# A minibinder for a bacterial YkgJ family cysteine cluster protein

Target, YkgJ family cysteine cluster protein: MEIDDLYAMIPRVPCPPGCITCCENFGVPSRTPVEDERIKAYLKEKGMSVKEATGTRCPYVTERGCSIYPVRPFICRLYGTSPNYMCIENYRPERLLSLEEEEELLHLYYLHFSEERR

Starting binder: SLLKRLRRIQRRVRQAFVDFYGQGHPLYFAFSEFLDEEFFKVSEKMESPESAKRLALEAIEKMAEKFNLPEELFSRMKEALN

Predicted structure:
Amino acid sequence: MEIDDLYAMIPRVPCPPGCITCCENFGVPSRTPVEDERIKAYLKEKGMSVKEATGTRCPYVTERGCSIYPVRPFICRLYGTSPNYMCIENYRPERLLSLEEEEELLHLYYLHFSEERR
Amino acid sequence: SLLKRLRRIQRRVRQAFVDFYGQGHPLYFAFSEFLDEEFFKVSEKMESPESAKRLALEAIEKMAEKFNLPEELFSRMKEALN
């Protein structure tokens, strides 16, 4: 399983332009080794440095939104789509994932893409 | 099945947090992420209902320490094992 196959299973949340509420509250997002390497490669391609959080605000958030949006981690994509991870601003996809679908996605994520905890 | 039993425990542990603090609590998402990963690790190691309960208890103990959970909440989370 490729990680893009997993990402394709997550519905899109209709976030308004510039909404960064989750980016301000959860610090550096959790990510698996494969995701970390994708982010590093993307940053290198864009001539940007790897950043570290000094608080709850994600270091990749900007006035224009997430600066690593195309390679944002699984958790950043899941946020807003499922019963245990509802958007705090109440933006919702056309169809929320069921609890069983959420559990299956998390299972696949950890099974195939294991991460080193931060 | 054993996995369904584990997921029931996991849902009850999360519900205990929500009942005590509310889903809007600042630690909810950090707690949920930790819970989901730790219970995945339990699912990979468990071989019986007994080992599932023992490993789930260890995960609950880790959560109580990591998040400095009140003793009352920790006790309610342990009730999820029954």

Every structure and binding outcome described here was computed rather than measured.

## Helix 2 and its neighbours

The binder with S32V/F40I was predicted to bind the target far less avidly than the starting design. Binder S32 had rested against target Y85 and hydrogen-bonded to it through the backbone, while binder F40 had covered target H107, Y110 and L111. The variant could not be docked reliably, and neither substitution could be blamed alone.

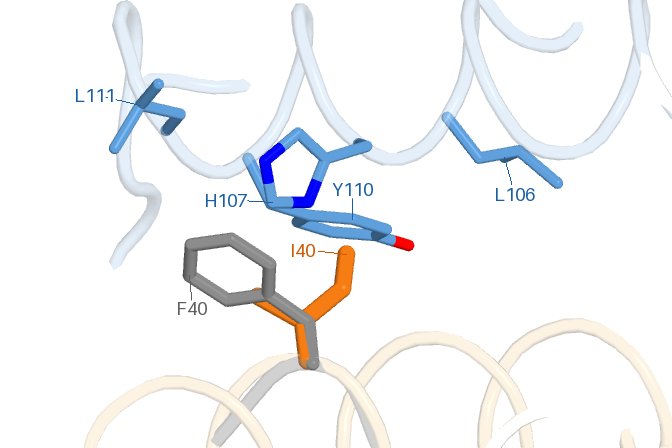
F40I laid onto the earlier pose, with the old side chain gray, the new one orange, and target H107, Y110 and L111 blue. Dashes in these pictures mark polar contacts in a single prediction; the description keeps to bonds found in a majority of the models.

The E33Q mutant was expected to bind more avidly than the starting design, and it became the best design so far. The glutamate had hydrogen-bonded to target S30; glutamine bonded to that residue's backbone and also touched target I75. A neutral amide can both donate and accept hydrogen bonds, which probably suited this partly nonpolar site. Elsewhere, binder E44 gained a salt bridge to target R117.

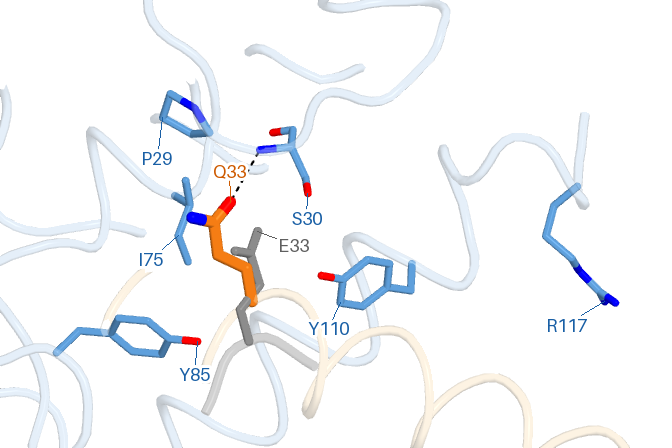
E33Q near target P29, S30 and I75.

Variant Y28R had lower predicted affinity than the best design so far and was dropped. Tyrosine had lain against target N84 and hydrogen-bonded to its backbone. Arginine bonded to the backbone of target M86 instead, apparently a poor exchange.

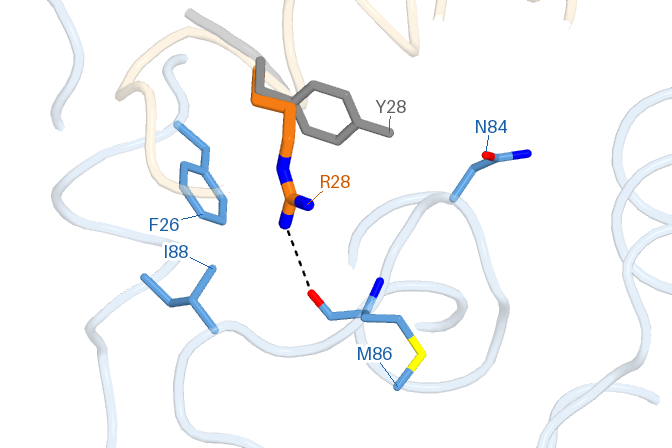
Y28R near target N84 and M86.

The binder with R14N/F40D was predicted to bind far less avidly than the E33Q design and had no dependable pose. Binder R14 had packed against and hydrogen-bonded to target N84. Shortening it may have hurt, as may placing a charge where binder F40 had met target Y110 and L111.

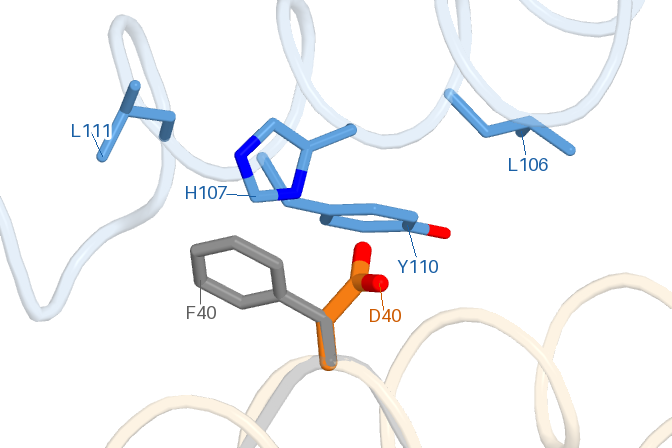
F40D laid onto the earlier pose beside target H107, Y110 and L111.

The R14L/Q33S mutant was expected to bind much more weakly than the best design so far, and its placement was uncertain. Leucine's side chain could not reproduce the hydrogen bond to target N84, and serine was perhaps too short to span target S30 and I75.

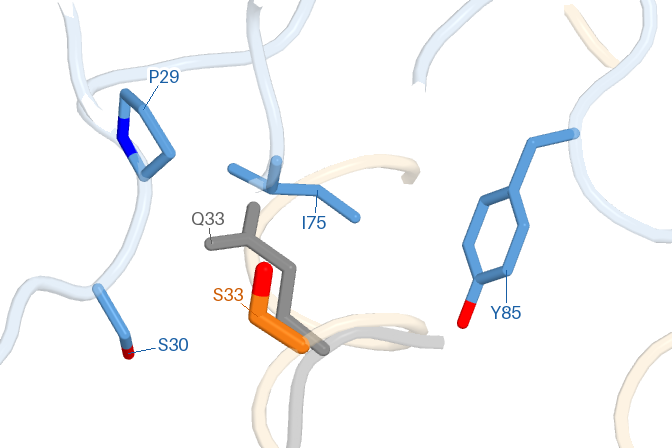
Q33S near target S30 and I75.

Variant F40R had far lower computed affinity than the best design so far. This substitution alone left no reliable binding arrangement. The patch formed by target H107, Y110 and L111 seemed to prefer a flat, nonpolar ring to a flexible, charged chain.

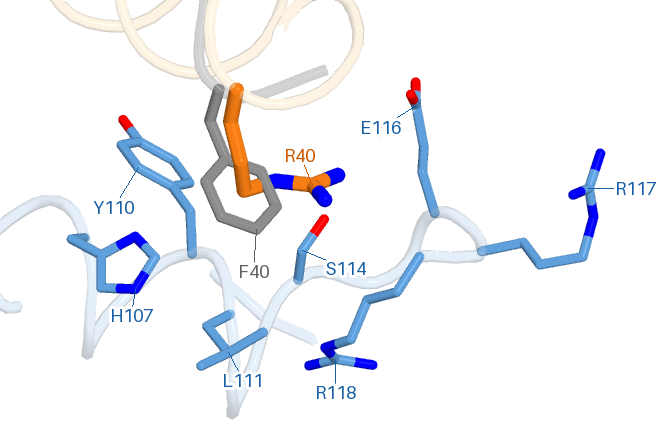
F40R near target H107, Y110 and L111.

## Along helix 2 and the preceding loop

The binder with F29L/E44L was predicted to bind more avidly than the best design so far, and both substitutions were carried forward with E33Q. Binder L29 kept phenylalanine's contacts with target F26, Y79 and Y85 and added target N25. Binder L44 gave up the salt bridge to target R117 but lay along target E116, R117 and R118, whose carbon chains can offer nonpolar surface despite their charged tips. Binder Q33 and E37 also made new contacts with target S30. This variant could not apportion the gain between the substitutions.

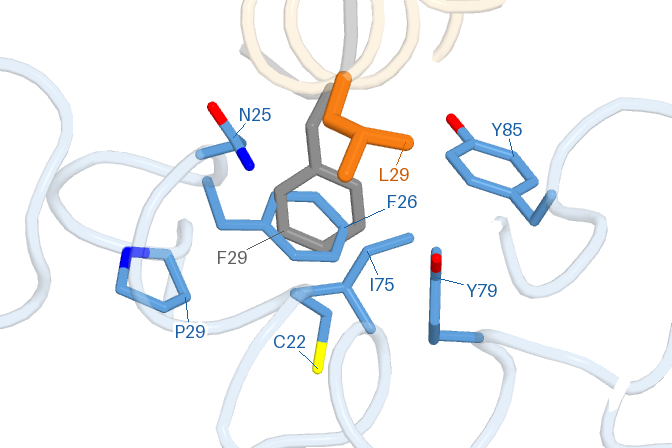
F29L among target N25, F26, Y79 and Y85.

The R14N/D36F mutant was expected to bind far less avidly than this updated design, and no trustworthy complex emerged. Binder D36 had hydrogen-bonded to target Y85 and touched target L106. Phenylalanine could not supply that bond, although disturbing the contact between binder R14 and target N84 may also have mattered.

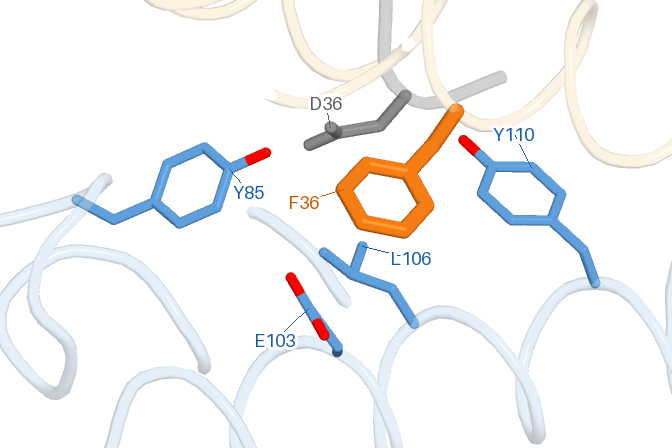
D36F near target Y85, L106 and Y110.

Variant R7N/F40L had much lower predicted affinity than the best design so far. Binder N7 only grazed target E103, against which arginine had rested. Binder L40 touched target H107 and Y110 but lost phenylalanine's contact with target L111. A new salt bridge from binder K45 to target E116 evidently did not compensate.

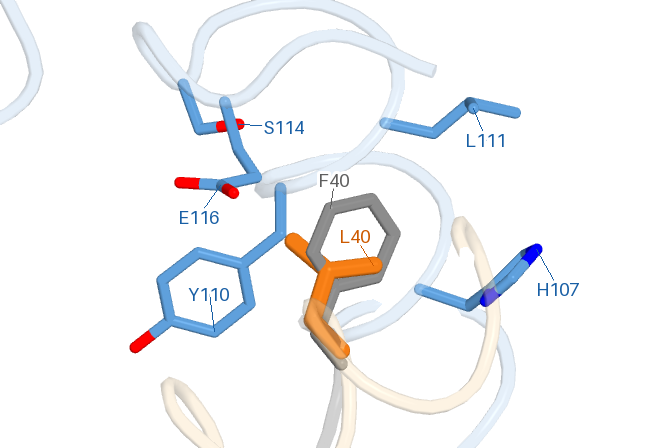
F40L near target H107, Y110 and L111.

The binder with Q23K/D36E was modelled as binding more avidly than the best design so far, and both substitutions were kept. Binder K23 preserved the hydrogen bond to the backbone of target P83. Binder E36 retained the bond to target Y85 and the contact with target L106, while adding packing against target Y85 and Y110. Its longer reach plausibly helped, despite the nearby negative charge of target E102 and the loss of binder S32's backbone bond to target Y85. A contribution from lysine could not be excluded.

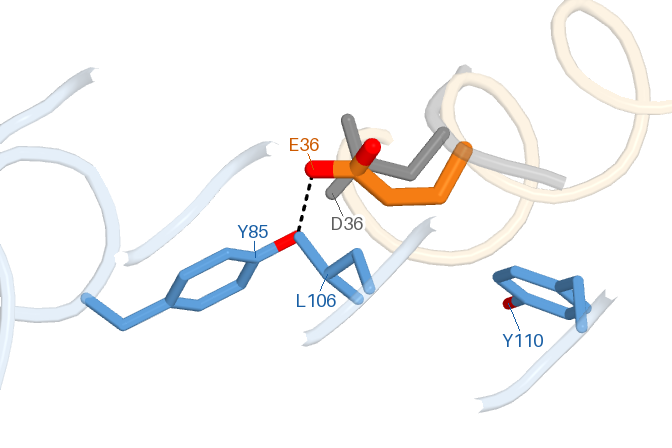
D36E near target Y85, L106 and Y110.

The E36L/K45R mutant was expected to bind far less avidly than the design it came from. Binder L36 still touched target L106 and Y110, but both it and binder L29 lost contact with target Y85. Binder K45 had merely brushed target R118, and arginine found no lasting partner. The changes around target Y85 were thus the likelier cause, even though binder R14 gained a hydrogen bond to it.

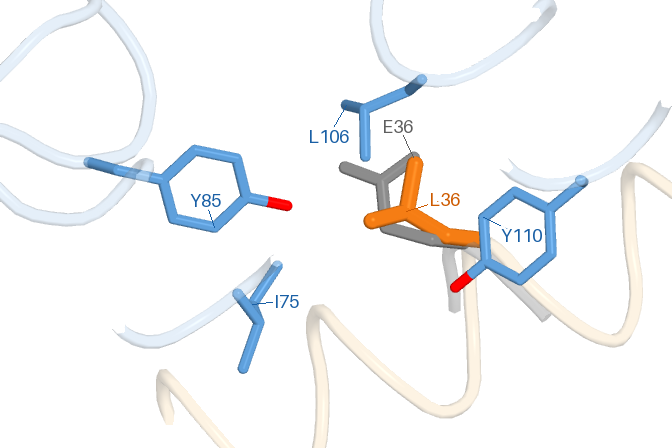
E36L near target Y85, L106 and Y110.

## The binding faces of helices 1 and 2

Variant R11P/E47D had far lower computed affinity than the best design so far and could not be placed with confidence. Binder R11 had lain against target L99 and formed a salt bridge with target E103, whereas binder E47 had no persistent contact. Proline removed the positive charge and may also have distorted helix 1.

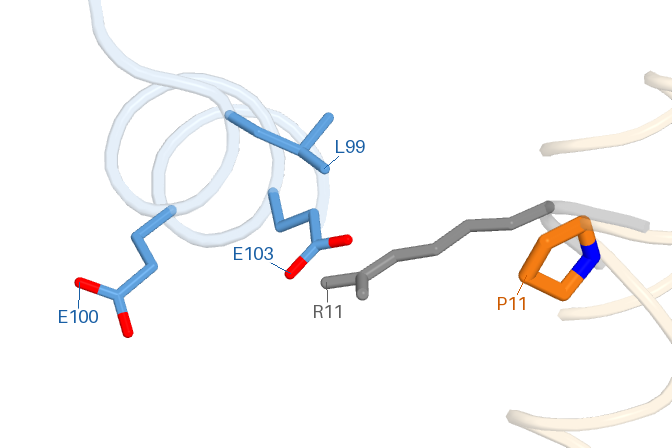
R11P near target L99, E100 and E103.

The binder with Q33F/F40T was predicted to bind less avidly than the best design so far. Binder F33 exchanged glutamine's hydrogen bonds to the backbone of target F26 and S30 for broader packing on target F26, I75, L78, Y85 and L106, plus a backbone bond to target Y110. Binder T40 kept contact with target Y110 but lost target L111 and E116. Those losses could have masked a benefit at position 33, so phenylalanine's value there remained open.

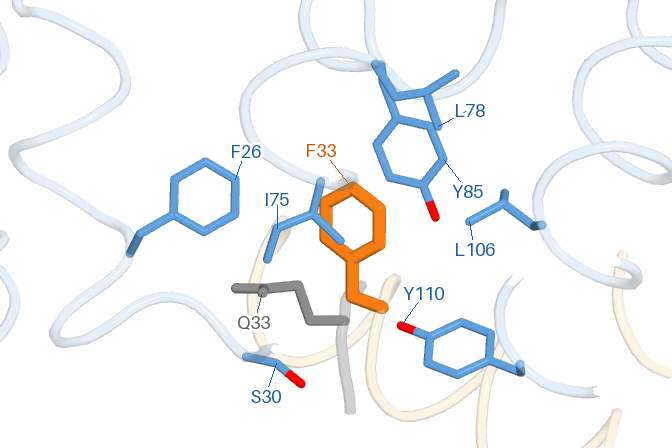
Q33F among target F26, I75, L78, Y85 and L106.

The F40W mutant was expected to bind about as well as the best design so far, and F40 was retained. Tryptophan lost the contact with target E116 but still covered target Y110 and L111, supporting the inference that this patch favored a large aromatic side chain.

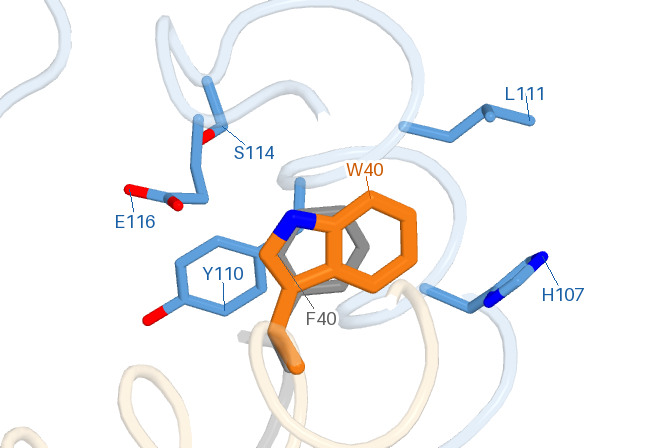
F40W near target Y110, L111 and E116.

Variant L27E/Q33R had much lower predicted affinity than the best design so far. Binder position 27 made no sustained contact before or after. Binder R33 lay against target F26 and Y79 without glutamine's hydrogen bonds, and the binder shifted, losing the links from its K23, L29 and L44 to target P83, N25 and R117, respectively. Arginine's length or charge may have been hard to accommodate.

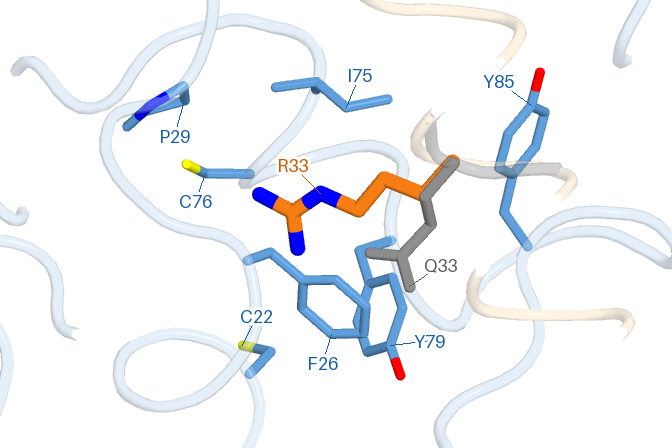
Q33R near target F26, I75 and Y79, with the old binder laid onto the new pose.

The binder with L29F was predicted to bind about as avidly as the best design so far, and L29 stayed. The restored phenylalanine met target F26, Y79 and Y85 but not N25. That contact therefore seemed dispensable, suggesting that E44L had driven the earlier F29L/E44L gain, although the surrounding sequence had since changed.

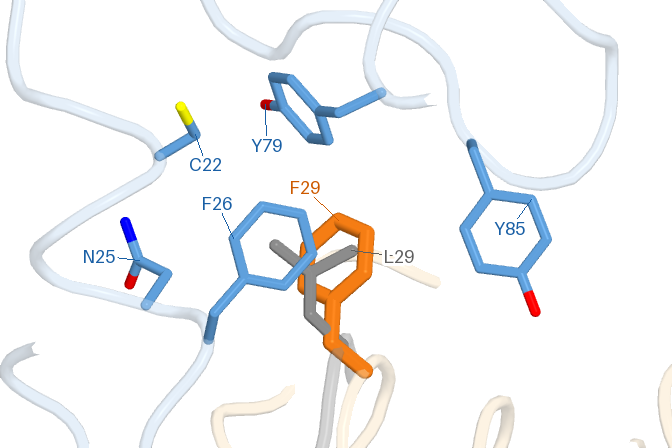
L29F among target N25, F26, Y79 and Y85.

The R11Y mutant was expected to bind far more weakly than the best design so far. Tyrosine made no enduring contact, forfeiting both the packing on target L99 and the salt bridge to target E103. Arginine's long chain and positive tip appeared well matched to this acidic stretch.

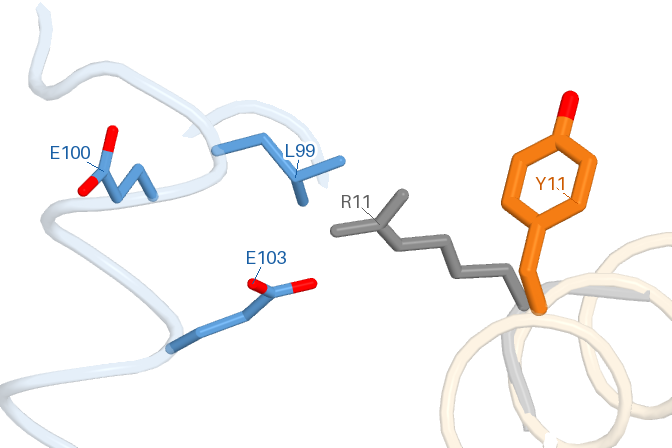
R11Y near target L99, E100 and E103.

Variant Y28L/Q33E had far lower modelled affinity than the best design so far and no well-defined pose. Leucine removed the tyrosine that had hydrogen-bonded to the backbone of target N84. Glutamate, unable to donate hydrogen bonds as glutamine does, returned a charge to the site beside target F26, S30 and I75. Either substitution could have contributed.

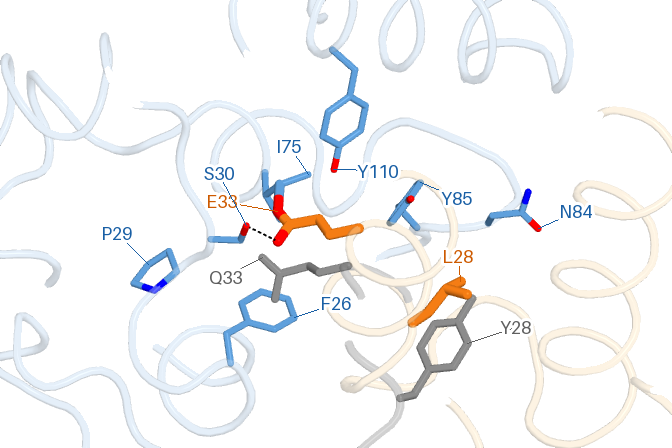
Y28L/Q33E near target F26, S30, I75 and N84.

## The interface as a whole

The best design overall carried Q23K/F29L/E33Q/D36E/E44L. It had a confidently modelled interface and was predicted to bind far more avidly than the starting design.

Final binder: SLLKRLRRIQRRVRQAFVDFYGKGHPLYLAFSQFLEEEFFKVSLKMESPESAKRLALEAIEKMAEKFNLPEELFSRMKEALN

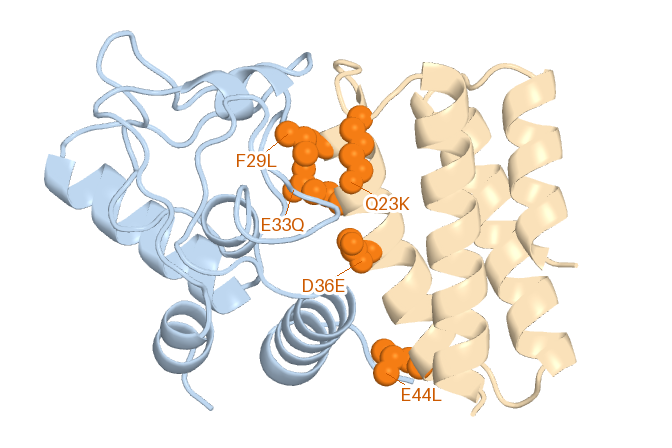
The final complex, with the target pale blue, the binder pale orange and the substituted side chains as orange spheres.

On binder helix 2, the predictions favored a large aromatic residue at position 40, either phenylalanine or tryptophan, over target Y110 and L111. They favored glutamine at 33 for hydrogen bonding to the target backbone, and tyrosine at 28 beside target N84. Binder position 29 accepted either leucine or phenylalanine among the target's aromatic rings. Support for glutamate at 36, bonded to target Y85, and leucine at 44, against target E116 and R117, was less direct because neither was introduced alone.

On binder helix 1, the predictions favored arginine at 11, paired with target E103. Binder R7 and R14 also contacted the target but were only replaced alongside other residues. The clearest choices to avoid were arginine at binder position 28 or 40 and loss of the arginine at 11. Paired substitutions also argued against smaller side chains at 40, nonpolar ones at 36, and serine or a charged residue at 33.